The target is a TonB family protein from Kordiimonadales.

Target sequence: MSFFKVSGLKHLSALAVAGVLAATTVGVPGAMADVGAWRKAMVKHIIDKHIYPRSAIQQEVEGTAKVRLTIDRAGTIVTYEIVEPTGQAILDETIPQMLDRMNPVPPPPDDVPDSNLTFVLPLSWRLQ

Starting nanobody, numbered sequentially along the chain: EVQLVESGGGLVQAGGSLRLSCVASGITISNGSTAWYRQPPGNERDWVATIWRESPSYADSVKGRFTVSRDNAKNTLYLQMNSLEPEDTATYYCWDFKNNIWGQGTLVTVSS

All structures and binding outcomes here were predicted by computation, and none has been measured.

The first mutant, F97I/N100A, underperformed the starting nanobody in silico. Both positions are in CDR3, where F97 had rested against the target's strand residues Y80, E81 and I82, and N100 had hydrogen-bonded to the backbone of target E93 while touching P96. With both side chains shrunk, the nanobody could not be placed reliably. Either mutation could have been responsible, and the starting design remained the incumbent.

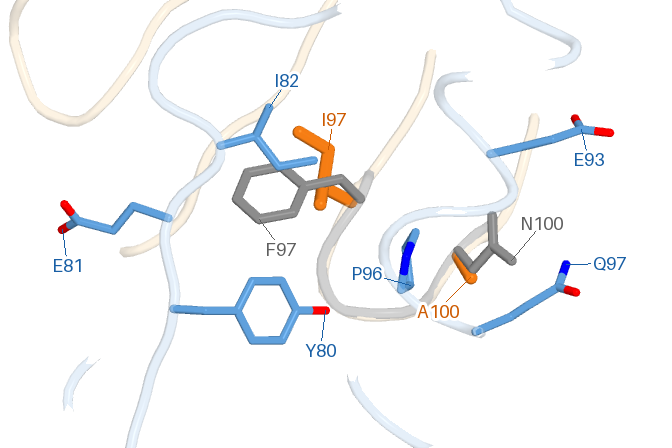
F97I/N100A overlaid on the earlier pose near target Y80, I82, E93 and P96, with old side chains in gray, new ones in orange and target residues in blue. In every panel, a dashed line is a polar contact in that particular model; the text follows the consensus of the predictions, so the two can differ.

With F97W alone, predicted binding was reduced. Tryptophan kept the position aromatic but added a second ring where phenylalanine had met target Y80, E81 and I82. No dependable binding geometry emerged, so a poor fit for the larger ring was only a possible explanation.

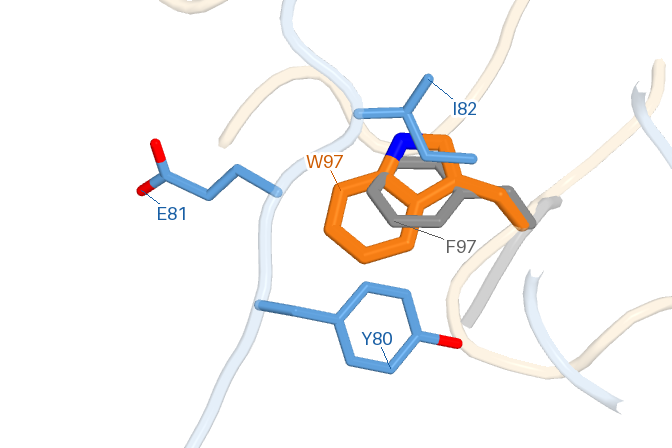
F97W beside target Y80, E81 and I82.

W95R, also in CDR3, underperformed in silico. The tryptophan had spanned the target's strand and helix, contacting I82, D92, E93 and P96. Arginine might seem a natural partner for the acidic residues there, but the mutant's placement was uncertain. A flexible, charged chain probably could not replace a broad ring lying against isoleucine and proline.

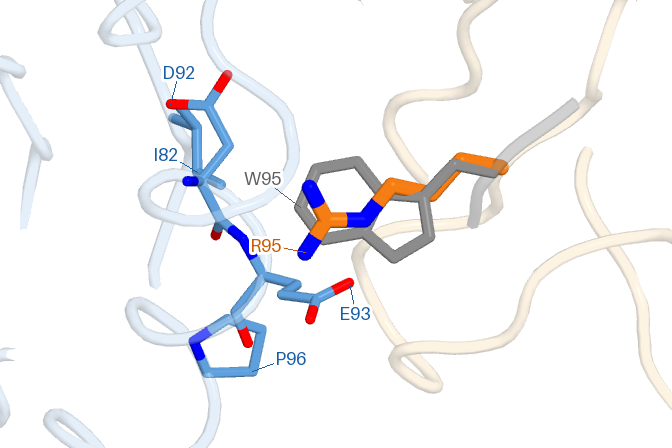
W95R overlaid on the earlier pose, with target I82, D92, E93 and P96.

Predicted binding fell with N100D. Aspartate has nearly the shape of asparagine, but it cannot donate the hydrogen bond that had reached the backbone of target E93, and it brings a negative charge to an already acidic helix. Either effect might explain why the modelled complex became unreliable.

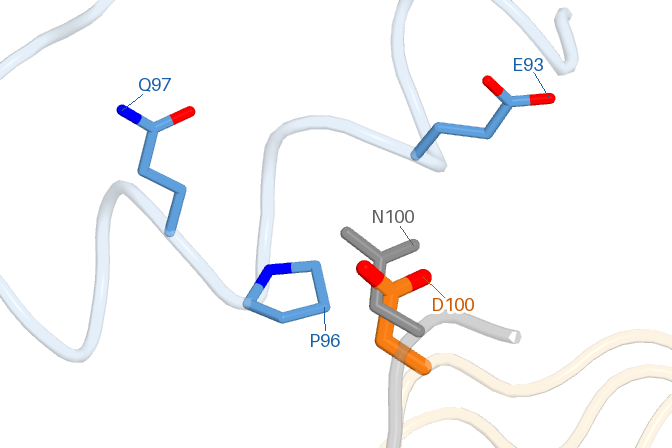
N100D with target E93, P96 and Q97.

N100F outperformed the incumbent in silico by a wide margin and replaced it. The bond to target E93 was gone, but the ring lay along the helix against the target's P96, Q97 and D100, suggesting that covering this surface mattered more. Other contacts shifted too. The nanobody's S33 gained a hydrogen bond to the backbone of target I82, and its Y37 settled against D92, while its W95 drew away from I82 and D92 and its F97 left Y80.

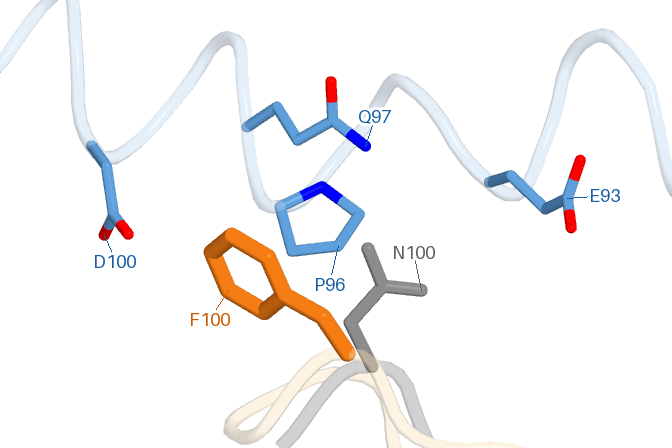
N100F with the target's E93, P96, Q97 and D100.

S33A, in CDR1, sharply reduced predicted binding. The serine had been touching target I82 and bonding to its backbone, and alanine removed only the hydroxyl. That was enough to leave the nanobody without a well-defined position, which suggested that a polar link to the strand had become important.

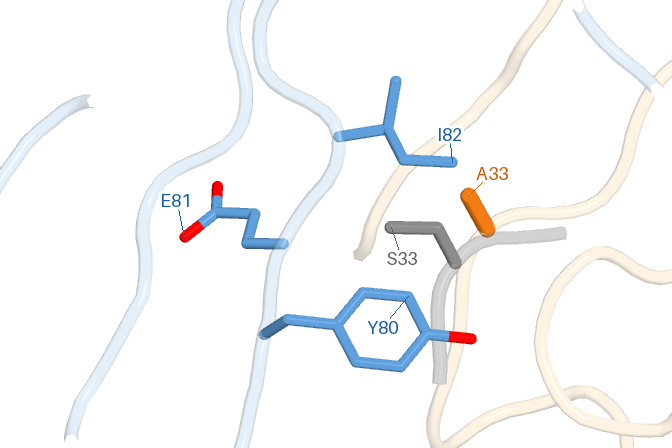
S33A beside target Y80, E81 and I82.

The CDR2 mutant S57M also fell far short of the incumbent in silico. Serine had only grazed target V83, so there was little contact to lose, yet methionine gave no trustworthy complex. The old contacts did not explain this, though a long, nonpolar chain may be awkward beside the strand.

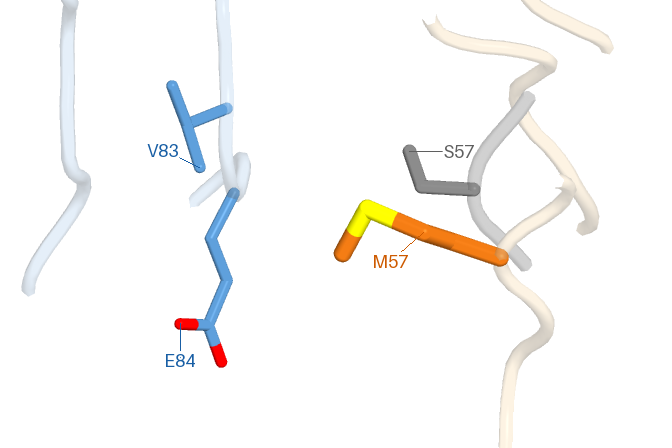
S57M near target V83 and E84.

Predicted binding improved with S33N/F100W, which became the incumbent. Where serine had bonded to the backbone of target I82, asparagine reached the backbone of both Y80 and I82 and also lay against E81. An amide can both donate and accept hydrogen bonds, which suits an exposed strand edge. The new tryptophan kept contact with target P96 and Q97, though less clearly with target D100, and the nanobody's F97 lost a contact with D92. Neither mutation was tested alone, so the gain belonged to the pair.

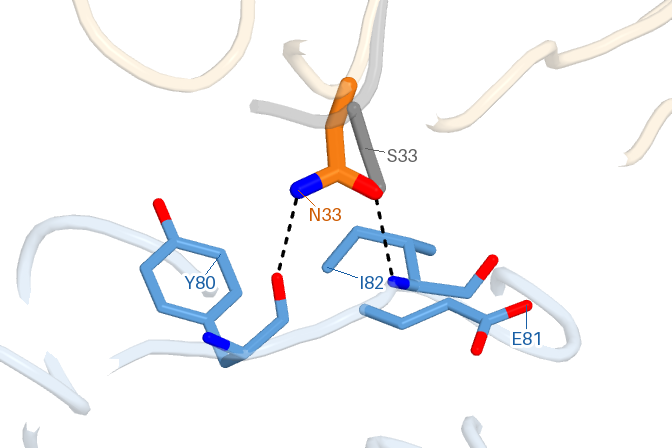
The S33N mutation of S33N/F100W, with target Y80, E81 and I82.

S57N/W100P underperformed in silico. The asparagine turned a glancing contact with target V83 into a hydrogen bond to its backbone. Proline, however, only brushed target P96, where tryptophan had covered both P96 and Q97. The lost helix coverage plausibly outweighed the new bond, and the pair was dropped.

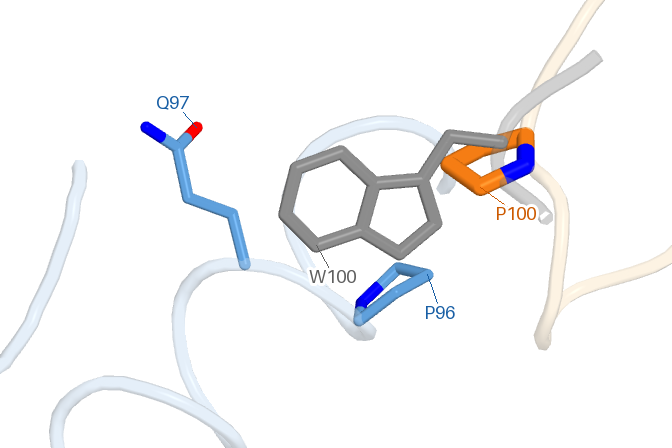
The W100P mutation of S57N/W100P, with target P96 and Q97.

F97Y caused a large drop in predicted binding. In the incumbent, the phenylalanine sat against target I82 and P96, both nonpolar. Tyrosine added just a hydroxyl, but the mutant could not be docked with any certainty. That polar tip may have lacked room or a hydrogen-bonding partner between strand and helix.

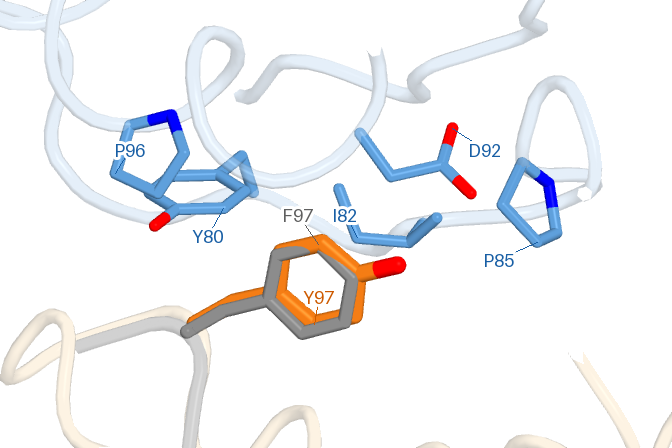
F97Y among target Y80, I82, P85, D92 and P96.

On its own, S57N outperformed the incumbent in silico and was carried forward. The asparagine again hydrogen-bonded to the backbone of target V83, which serine had scarcely reached, and this probably secured a further stretch of the strand. The result also pointed to W100P as the harmful half of the earlier pair.

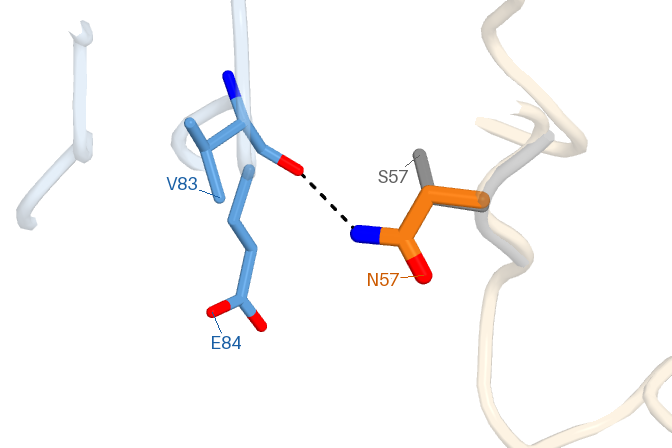
S57N beside target V83 and E84.

Predicted binding was greatly reduced for N33S/T50P. The first mutation removed the amide that bonded to the backbone of target Y80 and I82. The second put proline at a CDR2 position that had lightly touched I82 and P85. No reliable complex was found. Earlier incumbents had carried S33, and proline can distort a nanobody's own strand, so T50P was a reasonable suspect, but the effects were not separated.

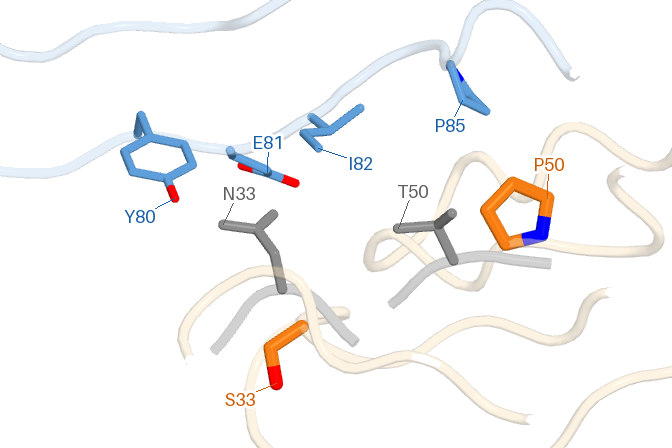
N33S/T50P with target Y80, E81, I82 and P85.

W100D underperformed badly in silico. In the incumbent, the tryptophan lay across the target's P96, Q97 and D100, whereas the aspartate mutant had no clear binding mode. As with N100D, a carboxylate near the target's E93 and D100 was probably repelled, and this time a large contact surface had been removed as well.

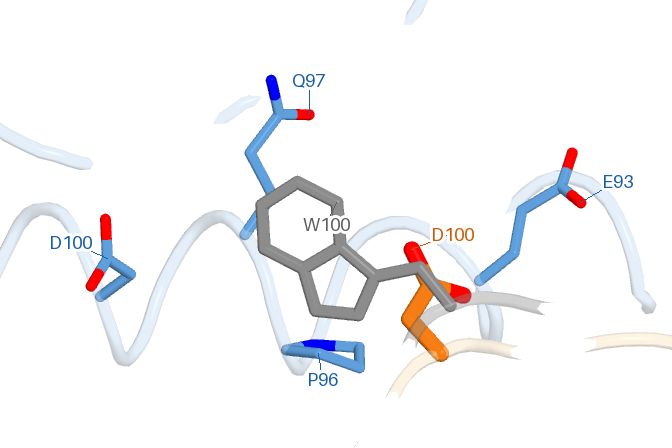
W100D with the target's E93, P96, Q97 and D100.

With W52L in CDR2, predicted binding dropped steeply. The tryptophan had leaned on target E81 and donated a hydrogen bond to the backbone of Y80. Leucine is hydrophobic too, but it has neither the flat face nor the ring NH, and losing these likely explained why the nanobody's position became uncertain.

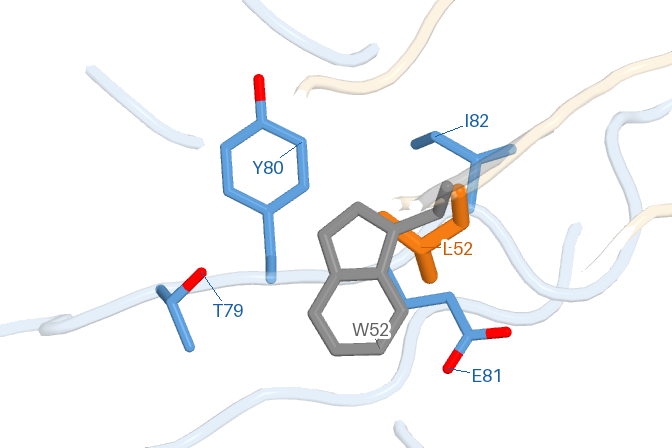
W52L overlaid on the earlier pose, with target T79, Y80, E81 and I82.

F97W, now tried on the newer incumbent, substantially underperformed it in silico. Phenylalanine had contacted target I82 and P96. Tryptophan kept those, added the target's P85, D92 and I95, and made a hydrogen bond with Y80 involving backbone. Meanwhile the nanobody's W95 gained contact with P96 and its N33 lost contact with E81. These richer contacts did not account for the outcome. The bulkier ring may have strained the surrounding fit, a reminder that touching more of the target need not help.

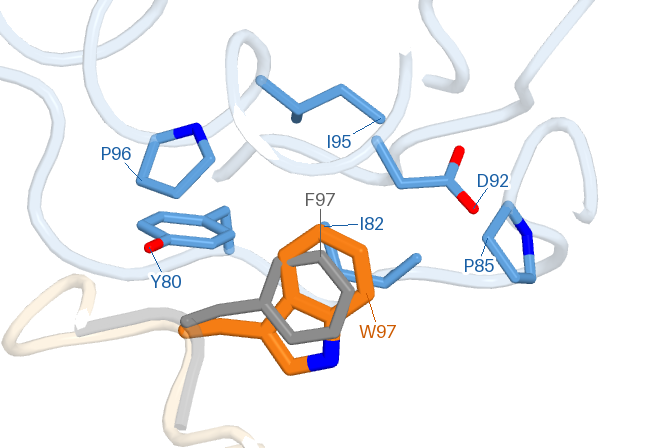
F97W among the target's Y80, I82, P85, D92, I95 and P96.

N57Y markedly reduced predicted binding. It replaced the amide that bonded to the backbone of target V83 with a large ring, and the resulting complex was too uncertain to interpret. Together with S57M, this suggested that the position suits a compact polar side chain better than a bulky one.

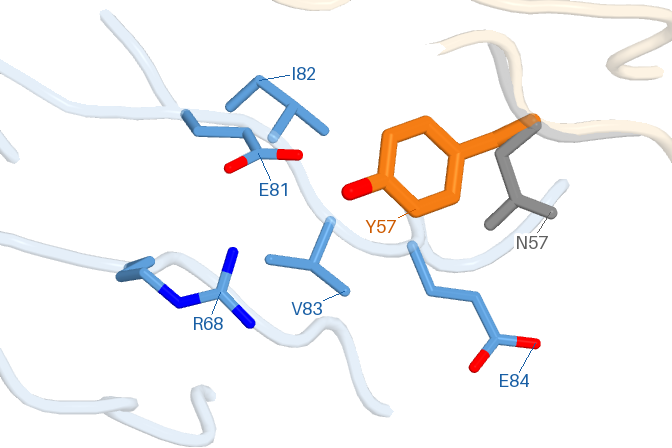
N57Y overlaid on the earlier pose, with target R68, E81, I82, V83 and E84.

The conservative mutation T50S underperformed in silico. Threonine had made only faint contact with target I82 and P85, and serine made none that persisted. The nanobody's framework residue W102 also stopped resting against target E93. Threonine's methyl group may have helped seat the nanobody more than its light contacts implied.

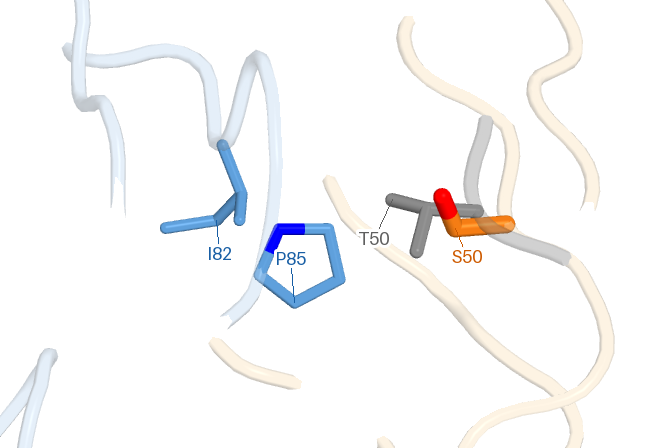
T50S near target I82 and P85.

For N33I/R53N, predicted binding was far below the incumbent's. Isoleucine could not reproduce the asparagine's hydrogen bonds to the backbone of target Y80 and I82. R53, in CDR2, had formed a salt bridge with target E81 in the starting design but by now only skimmed T79. The mutant had no credible placement. Losing N33 seemed the likelier cause, in keeping with S33A, although neither mutation was isolated.

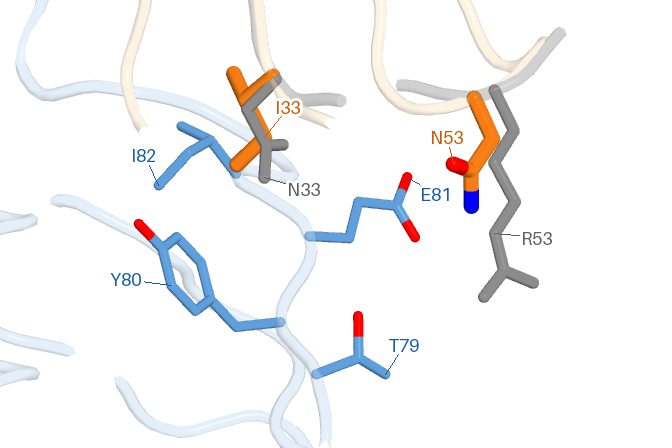
N33I/R53N overlaid on the earlier pose, with target T79, Y80, E81 and I82.

The best design overall carried S33N, S57N and N100W. It far outperformed the starting nanobody in silico, and its interface was predicted with confidence.

Final nanobody: EVQLVESGGGLVQAGGSLRLSCVASGITISNGNTAWYRQPPGNERDWVATIWRESPNYADSVKGRFTVSRDNAKNTLYLQMNSLEPEDTATYYCWDFKNWIWGQGTLVTVSS

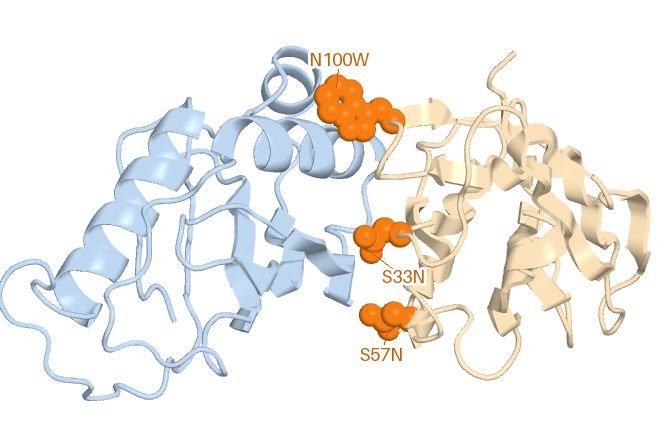
The final complex, with the target in pale blue, the nanobody in pale orange and the side chains that differ from the start as orange spheres.

Along the target's strand from Y80 to V83, the predictions favored side chains that hydrogen-bond to exposed backbone. The nanobody's N33 reached Y80 and I82, its W52 reached Y80, and its N57 reached V83. Mutants that put alanine or isoleucine at 33, leucine at 52, or methionine or tyrosine at 57 all did much worse in silico. Nearby, threonine was preferred to serine at nanobody position 50.

On the helix, the predictions favored a large aromatic, phenylalanine or tryptophan, at nanobody position 100 to cover the target's P96, Q97 and D100, and they argued against aspartate or proline there. Between helix and strand, nanobody position 97 did best with phenylalanine against I82 and P96, with even tyrosine and tryptophan disfavored. At nanobody position 95, tryptophan was preferred to arginine despite the acidic surroundings.

The framework supplied the rest of the modelled interface. Its Y37 and W102 hydrogen-bonded to target D92 and E93, while its R45 and W47 paired backbone to backbone with A89 and G87. These were never mutated, so their importance was inferred from contacts alone. Overall, the predictions favored keeping that base, meeting the strand with well-placed hydrogen-bonding groups, and covering the helix with aromatic rings while keeping negative charge away from it.